# Refining an antibody Fv against a FluMu domain protein

The starting design is an antibody Fv that sits mainly against the helices of its target, a Mu-like prophage FluMu N-terminal domain-containing protein from Alphaproteobacteria. Every structure and binding outcome here comes from prediction, and none from measurement.

Target sequence: MTGKFLIAATVAAGFWRCGRHFTESGIVVDGSDFTEEQWERLKAEAKLRVEEVPEDDDAGPDERAVRIAEGITTLSAEDFQRDGKPKLDSLNALLGDELGKITGAERDAVWRVVKEGGFEAPTASS

Starting design: VH: EVQLVESGGGLVQPGGSLRLSCAASGFTIENYVMHWVRQAPGKGLEWVGALLFGGLISYNSNLKSRFTISRDTSKNTVYLQMNSLRAEDTAVYYCARGLGGGGQMNFAYWGQGTLVTVSS VL: DIQMTQSPSSLSASVGDRVTITCRASESVKSLVSWYQQKPGKAPKLLIYNADTLQSGVPSRFSGSGSGTDFTLTISSLQPEDFATYYCKQYRYSPLTFGQGTKVEIK

Predicted starting complex, target first:
Amino acid sequence: MTGKFLIAATVAAGFWRCGRHFTESGIVVDGSDFTEEQWERLKAEAKLRVEEVPEDDDAGPDERAVRIAEGITTLSAEDFQRDGKPKLDSLNALLGDELGKITGAERDAVWRVVKEGGFEAPTASS
Amino acid sequence: EVQLVESGGGLVQPGGSLRLSCAASGFTIENYVMHWVRQAPGKGLEWVGALLFGGLISYNSNLKSRFTISRDTSKNTVYLQMNSLRAEDTAVYYCARGLGGGGQMNFAYWGQGTLVTVSS
Amino acid sequence: DIQMTQSPSSLSASVGDRVTITCRASESVKSLVSWYQQKPGKAPKLLIYNADTLQSGVPSRFSGSGSGTDFTLTISSLQPEDFATYYCKQYRYSPLTFGQGTKVEIK
Repeated sequence: MTGKFLIAATVAAGFWRCGRHFTESGIVVDGSDFTEEQWERLKAEAKLRVEEVPEDDDAGPDERAVRIAEGITTLSAEDFQRDGKPKLDSLNALLGDELGKITGAERDAVWRVVKEGGFEAPTASS
Repeated sequence: EVQLVESGGGLVQPGGSLRLSCAASGFTIENYVMHWVRQAPGKGLEWVGALLFGGLISYNSNLKSRFTISRDTSKNTVYLQMNSLRAEDTAVYYCARGLGGGGQMNFAYWGQGTLVTVSS
Repeated sequence: DIQMTQSPSSLSASVGDRVTITCRASESVKSLVSWYQQKPGKAPKLLIYNADTLQSGVPSRFSGSGSGTDFTLTISSLQPEDFATYYCKQYRYSPLTFGQGTKVEIK
């Protein structure tokens, strides 16, 4: 078994199986913590609930996109174009020393996600 | 009226898990950045992470391997799933809403907090 | 991570005193700093954002200043309701980070 799993007892007192005590709130285990035979026993046990847990974040583009999205949500009204899109120069002034140069294509891709998600650019104060 | 109500805290053993809920009213959670912030007893504030627009999620990198933020838009509720809990995770957990517009990283509204105690 | 260092960690003051709390970032955070007030048993309250912008409903005796690495929260004339712990927070870099807090007590 690979990945991480939440294993919880279906009873309040908890339940011992494969040398581990599982609580009602559950514990997270690694797939390598048990043999294939032990996993067969854990999955078959009616007093245990076994659920797959999403793994940790992978490094890569998703982190970069999240940072750009965070940055967009801190910009002032003057940092947006008339069409509501964030100015590329403003994003690079904010994030460029951390992320390197942000391209127009990257800005556009992240902007689509946040705008469709409900973000509205701030309006200039009168 | 904007309200945030956290729930799901309690006593849990080390290695255990809890899911916290933040029920929001007076606004739609999709329209704001929603944050989780924690405070250990007698200590300062620590940012846990945020649910951004478009379903994007930002985590405090020191915590992200064990914590997951999610939402249920039909219930206008944000969740914090905490796994592999340790004693140092003992804290009051707050949810907070951004100010709006360019102020989404400024915590304008807070819930009352829910206490998580991780103890043998 | 950006460290936010508050000074002092605590202070004692009388009603009517001018109180100044400083916050220093380990790197430039431009003007992306906010200040929070917290009373025992309560959630924090936003006072100031963008270094110097007063949040709606916050008394004008509170003011903020600074940019780059050095920031100041000032209470021009301390009131009884101002005895609390104050936190700065930067939001230029992820993760968002708070200062360790400054407790303002009655002298």

Residues are numbered sequentially along each chain, without an antibody numbering scheme.

Heavy-chain Leu52, Ser58 and Met105 gather around target Glu70, with Ser58 supplying a hydrogen bond. Heavy-chain Phe53 lies against target Thr73, Val114, Gly118 and Phe119, and heavy-chain Leu56 meets target Val113. Salt bridges join heavy-chain Lys64 to target Glu63 and light-chain Arg92 to target Asp97.

Each variant is built on and compared with the working design, meaning the best one so far.

## 1. Heavy-chain Ser58

Changing heavy-chain serine 58 to threonine ranks lower, so serine stays. Threonine preserves both the hydrogen bond and the packing with target Glu70, but the Fv moves and light-chain Ser94 loses contact with target Arg67. The added methyl group may be hard to fit without disturbing the neighbors.

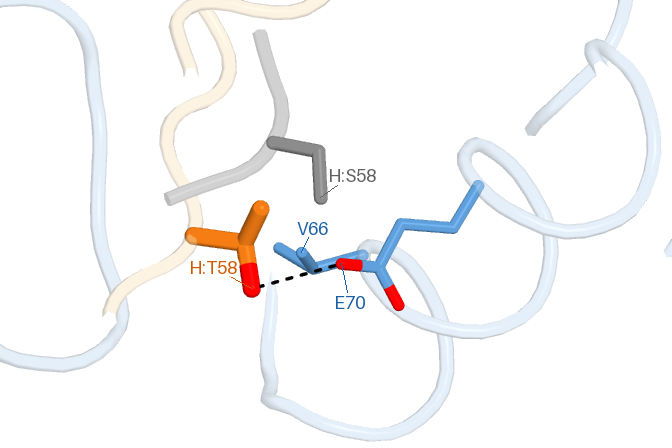
Heavy-chain serine 58 to threonine beside target Val66 and Glu70, with the old side chain gray, the new one orange and target residues blue. Dashes in these pictures mark polar contacts in a single prediction; the text goes by what most predictions agree on, which may be fewer bonds.

## 2. Heavy-chain Leu56, Ile57 and Gly101

This variant changes heavy-chain leucine 56 to isoleucine, isoleucine 57 to alanine and glycine 101 to glutamate, and the modelled interaction gets weaker. The Fv docks differently. Position 56 leaves target Val113 and only grazes Ser25 and Gly26, while position 57 loses its faint contact with target Val66. Glu101 ends up near target Glu51, a like charge. No single change can be blamed, and none is kept.

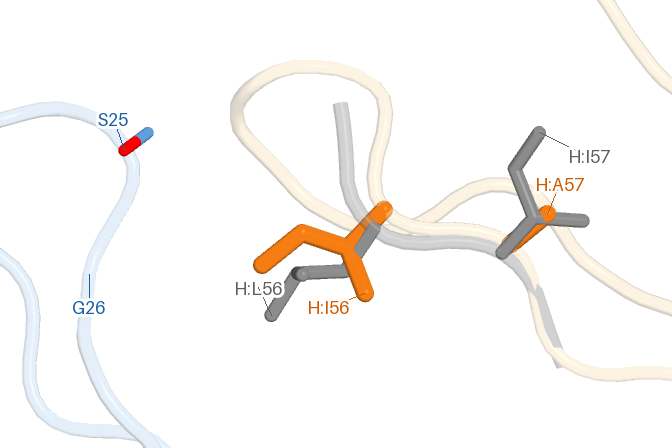
Heavy-chain leucine 56 to isoleucine and isoleucine 57 to alanine with target Ser25 and Gly26, the old binder overlaid on the new pose.

## 3. Heavy-chain Gly103

Heavy-chain glycine 103 to serine is predicted to be beneficial and enters the working design. Both residues merely brush target Thr73, so the contacts do not explain the gain. Serine allows fewer backbone conformations than glycine and may steady the glycine-rich CDR-H3 loop.

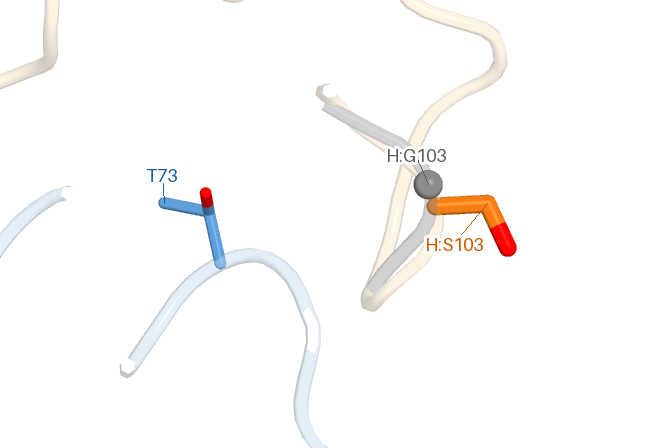
Heavy-chain glycine 103 to serine next to target Thr73.

## 4. Heavy-chain Leu52

With heavy-chain leucine 52 changed to histidine, the variant ranks far lower and is set aside. Histidine still rests against target Glu70 and even adds a hydrogen bond to it, but heavy-chain Ser58 loses its packing against that glutamate. A rigid polar ring may suit this space less well than leucine. An extra hydrogen bond does not guarantee a better interface.

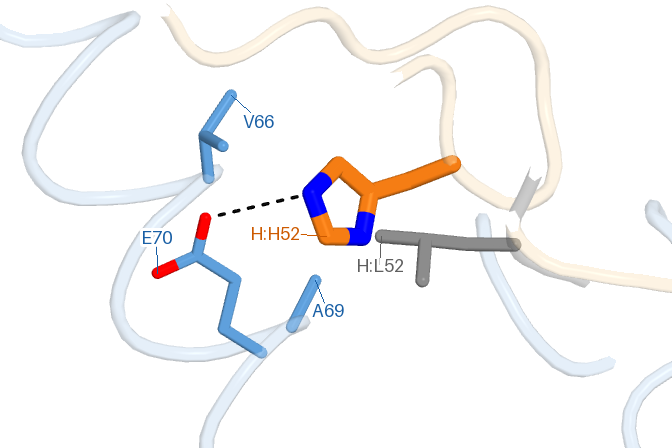
Heavy-chain leucine 52 to histidine among target Val66, Ala69 and Glu70.

## 5. Heavy-chain Leu56 and light-chain Leu32 and Arg92

Heavy-chain leucine 56 to lysine, light-chain leucine 32 to isoleucine and light-chain arginine 92 to valine are together expected to reduce affinity sharply. All are dropped. The variant cannot be placed reliably, so only the old contacts offer clues. Leu56 lay against target Val66 and Val113, an unwelcoming surface for a charge, and valine cannot reproduce Arg92's salt bridge to target Asp97. Leu32 only skimmed target Thr74 and Leu94.

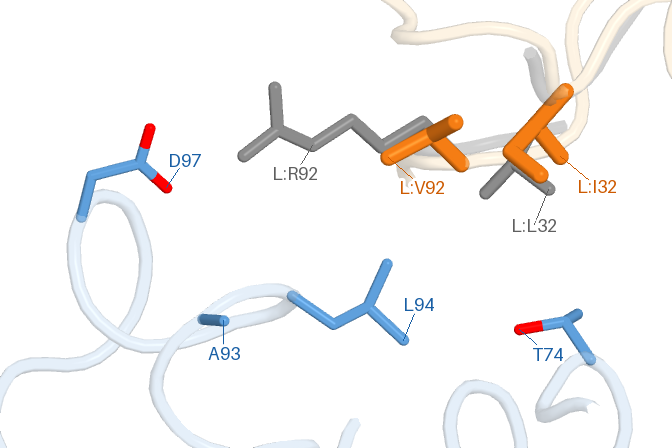
Light-chain arginine 92 to valine and leucine 32 to isoleucine, overlaid on the earlier pose with target Thr74, Ala93, Leu94 and Asp97.

## 6. Heavy-chain Leu56

Changing heavy-chain leucine 56 to tyrosine is predicted to be deleterious, and the working design keeps leucine. The ring reaches beyond target Val66 and Val113 to Ala65, Ala69, Val110 and Val114, and the Fv adjusts its position. This broader hydrophobic contact does not account for the lower rank. Perhaps the adjustment has a cost in this sequence context.

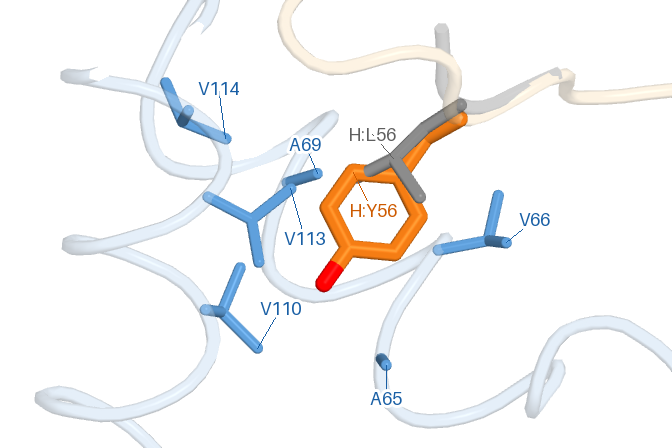
Heavy-chain leucine 56 to tyrosine with target Ala65, Val66, Ala69, Val110, Val113 and Val114, the old binder overlaid on the new pose.

## 7. Heavy-chain Ile57 and Gly102 and light-chain Arg92

Combining heavy-chain isoleucine 57 to leucine, heavy-chain glycine 102 to aspartate and light-chain arginine 92 to leucine makes the modelled interaction much weaker. No dependable docking emerges, and the changes are discarded. Ile57 had only a marginal contact with target Val66. Gly102 sat near target Thr73, Thr74, Leu75 and Pro122, where a charged side chain might not fit. As in variant 5, the salt bridge to target Asp97 is removed, a plausible shared cause that neither variant isolates.

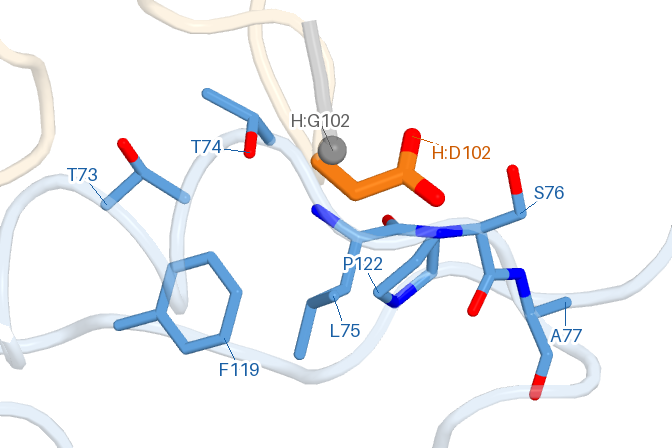
Heavy-chain glycine 102 to aspartate, overlaid on the earlier pose near target Thr73, Thr74, Leu75 and Pro122.

## 8. Heavy-chain Leu56, Ile57 and Gly100

Together, heavy-chain leucine 56 to tyrosine, isoleucine 57 to arginine and glycine 100 to serine rank higher, and all are carried forward. Tyr56 covers the same patch as in variant 6. Arg57 lightly touches target Pro54 as well as Val66, while position 100 still makes no lasting contact.

As the Fv resettles, heavy-chain Leu52 gains target Ala69 and heavy-chain Thr68 gains target Val53. On the other hand, heavy-chain Phe53 and Gln104 lose their packing with target Thr73, and heavy-chain Arg19 approaches the like-charged target Arg49. Since tyrosine alone ranked lower, the gain appears to need Arg57, Ser100 or both.

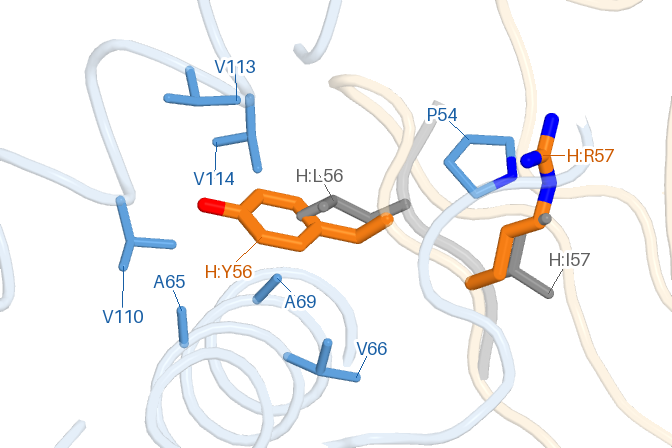
Heavy-chain leucine 56 to tyrosine and isoleucine 57 to arginine near target Pro54, Val66, Val110 and Val113, the old binder overlaid on the new pose.

## 9. Heavy-chain Gly101

Heavy-chain glycine 101 to threonine is predicted to be strongly deleterious and is not adopted. Glycine lay close to target Pro122 and Thr123, whereas threonine grazes target Val50 and Glu51 in a displaced complex. Heavy-chain Thr68 and Gln81 lose their contacts with target Val53 and Leu6. In this background, the branched side chain may alter the loop enough to unseat distant framework contacts.

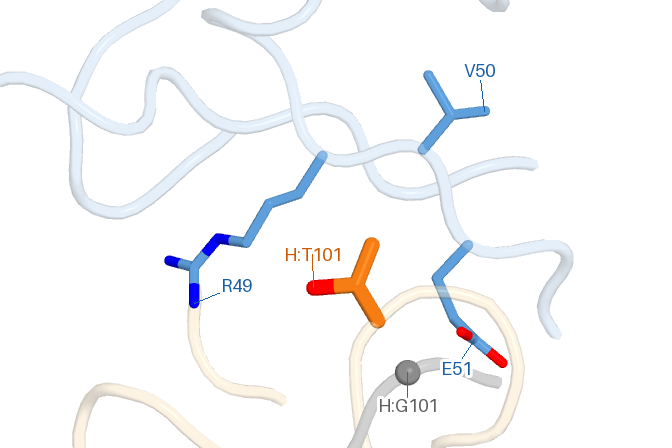
Heavy-chain glycine 101 to threonine near target Arg49, Val50 and Glu51, the old binder overlaid on the new pose.

## 10. Heavy-chain Ala108

Changing heavy-chain alanine 108 to aspartate is expected to enhance affinity, and it joins the working design. Neither residue holds a contact with the target, but new ones appear elsewhere. Heavy-chain Gly101 forms a backbone hydrogen bond with target Thr123, and heavy-chain Arg71 and Gln81 meet target Pro54 and Ser25, respectively. Aspartate is common at this position at the base of CDR-H3 and may act indirectly by shaping the loop.

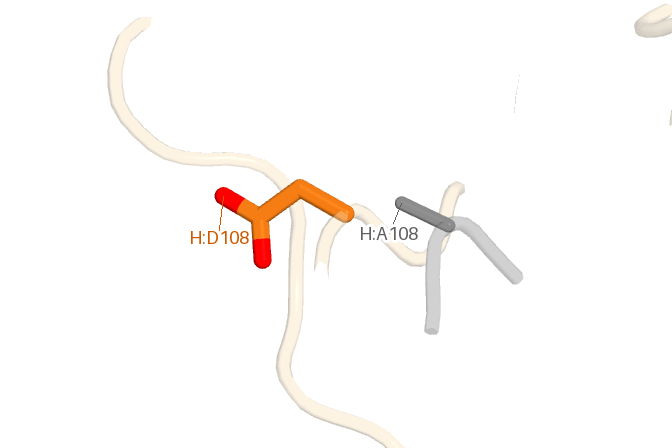
Heavy-chain alanine 108 to aspartate, with no target residue near enough to draw.

## 11. Light-chain Asp52

Light-chain aspartate 52 to asparagine is predicted to be neutral, so aspartate remains. This CDR-L2 position stays clear of the target either way, which probably explains why losing its charge matters little.

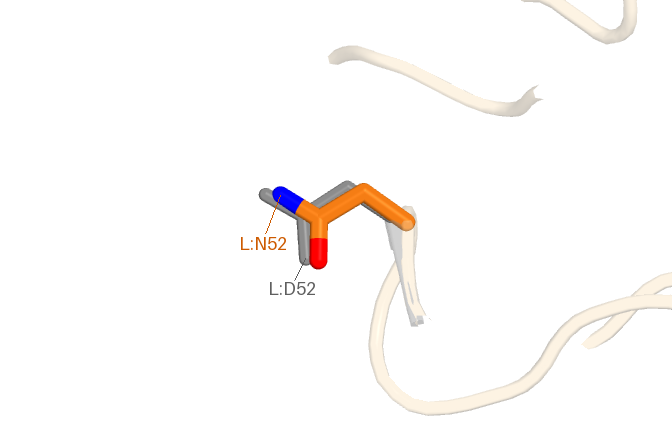
Light-chain aspartate 52 to asparagine, with no target residue within drawing range.

## 12. Heavy-chain Met105 and light-chain Val33 and Leu96

A variant with heavy-chain methionine 105 to glutamine, light-chain valine 33 to leucine and light-chain leucine 96 to proline ranks about level with the working design, which stands. Methionine touched target Glu70, Thr73 and Thr74, and glutamine retains only Thr74. Heavy-chain Val33 and Phe53 pick up Thr73, possibly compensating. Heavy-chain Arg19 leaves target Arg49 and Glu51, shedding a repulsion along with some packing. Neither light-chain position engages the target before or after.

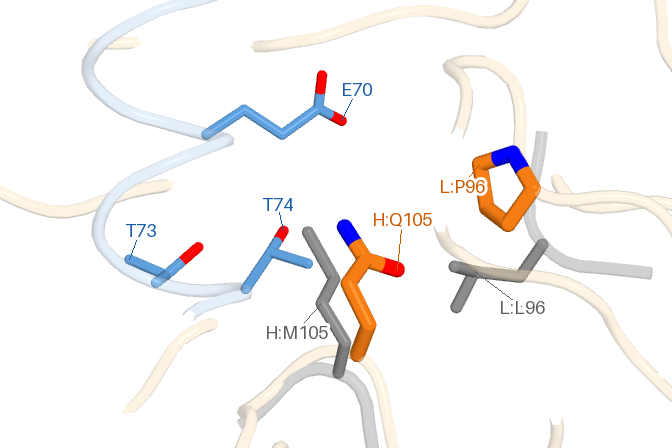
Heavy-chain methionine 105 to glutamine and light-chain leucine 96 to proline with target Glu70, Thr73 and Thr74.

## 13. Heavy-chain Gly101 and light-chain Val33 and Leu96

Heavy-chain glycine 101 to threonine, with light-chain valine 33 to leucine and leucine 96 to proline, leaves the modelled interaction about as strong as before. These changes are not retained. The Fv moves, and position 101 trades its hydrogen bond with target Thr123 for glancing contacts from Pro122 to Ser125. Light-chain Pro96 just reaches target Glu70, Leu33 stays out of contact, and heavy-chain Arg19 again leaves target Arg49 and Glu51.

The same threonine was costly in variant 9. Heavy-chain Asp108 or the light-chain changes may help accommodate it here.

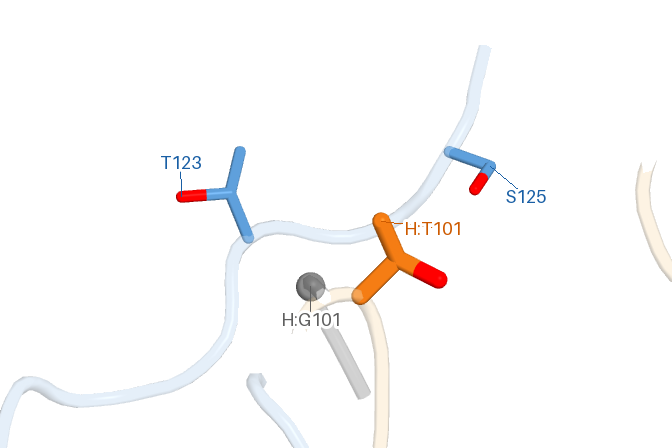
Heavy-chain glycine 101 to threonine beside target Thr123 and Ser125.

## 14. Heavy-chain Gly55 and Ser58 and light-chain Tyr49

Changing heavy-chain glycine 55 to phenylalanine, heavy-chain serine 58 to lysine and light-chain tyrosine 49 to serine ranks far lower, and the working design is unchanged. The prediction settles on no trustworthy arrangement. A ring at position 55 could crowd target Pro54 and Glu55, which glycine already approached. Lysine complements target Glu70 in charge but may be too long to replace serine's close hydrogen bond. Tyr49 had only slight contact with target Ser125. Their separate effects are unknown.

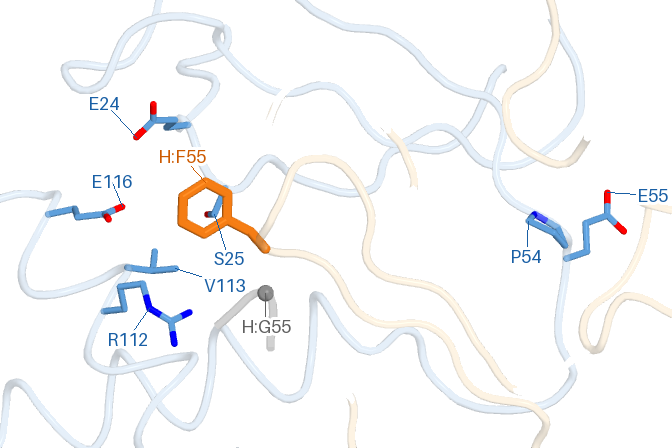
Heavy-chain glycine 55 to phenylalanine near target Ser25, Pro54, Glu55 and Val113.

## 15. Light-chain Lys30

Light-chain lysine 30 to arginine is expected to have little effect on affinity, and lysine stays. Its hydrogen bond to the backbone of target Ala93 gives way to loose contact with Ala93 and Leu94. Heavy-chain Tyr79 and Gln81 also lose their packing with target Glu51 and Ser25. These contacts appear dispensable, at least with the positive charge preserved.

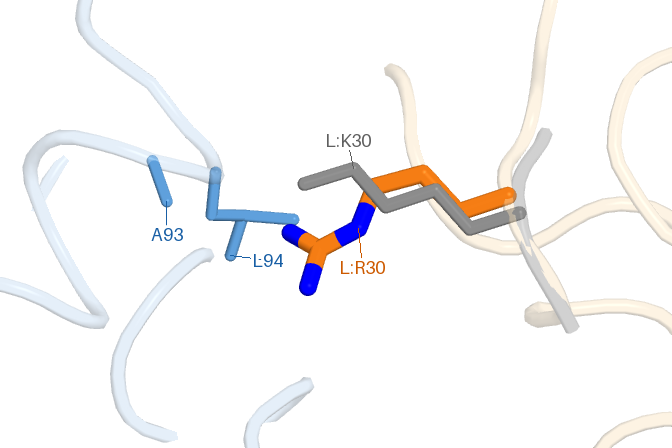
Light-chain lysine 30 to arginine beside target Ala93 and Leu94.

## The resulting design

The best design overall is variant 10, which ranks far higher than the start and has a confidently predicted interface. Its changes are all heavy-chain: leucine 56 to tyrosine, isoleucine 57 to arginine, glycine 100 to serine, glycine 103 to serine and alanine 108 to aspartate.

Final design: VH: EVQLVESGGGLVQPGGSLRLSCAASGFTIENYVMHWVRQAPGKGLEWVGALLFGGYRSYNSNLKSRFTISRDTSKNTVYLQMNSLRAEDTAVYYCARGLSGGSQMNFDYWGQGTLVTVSS VL: DIQMTQSPSSLSASVGDRVTITCRASESVKSLVSWYQQKPGKAPKLLIYNADTLQSGVPSRFSGSGSGTDFTLTISSLQPEDFATYYCKQYRYSPLTFGQGTKVEIK

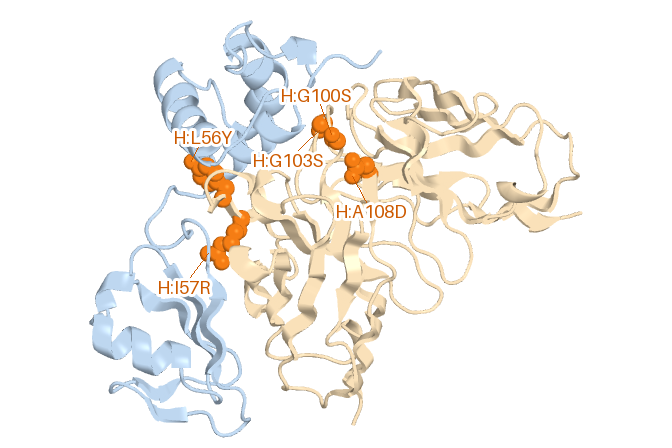
The whole final complex, with the target pale blue, the binder pale orange and side chains that differ from the start as orange spheres.

## What the predictions favor

Around target Glu70, the predictions favor aliphatic leucine at heavy-chain 52 and a small hydroxyl, serine, at 58. The neighboring hydrophobic surface takes aromatics: heavy-chain Phe53 against target Val114 and Phe119, and Tyr56 across the helices bearing Val66 and Val113. That tyrosine is favored only in the company of heavy-chain Arg57 and Ser100, with Arg57 finally lying against target Val53 and Asp56.

In CDR-H3, the preferred residues include heavy-chain Ser103, which in the final model hydrogen-bonds to the backbone of target Thr73 and Thr74, and Asp108, which seems to help from outside the interface. Glycine is the safer choice at heavy-chain 101.

Positive side chains face the target's acids: light-chain Arg92 pairs with Asp97, heavy-chain Lys64 with Glu63 and heavy-chain Arg19 with Glu51. None was changed in isolation, so their importance is inferred.

The predictions argue against histidine at heavy-chain 52 and threonine at 58. With less certainty, because other changes came along, they also discourage hydrophobic replacements for light-chain Arg92, bulk at heavy-chain 55, and charges at heavy-chain 56, 58 and 102.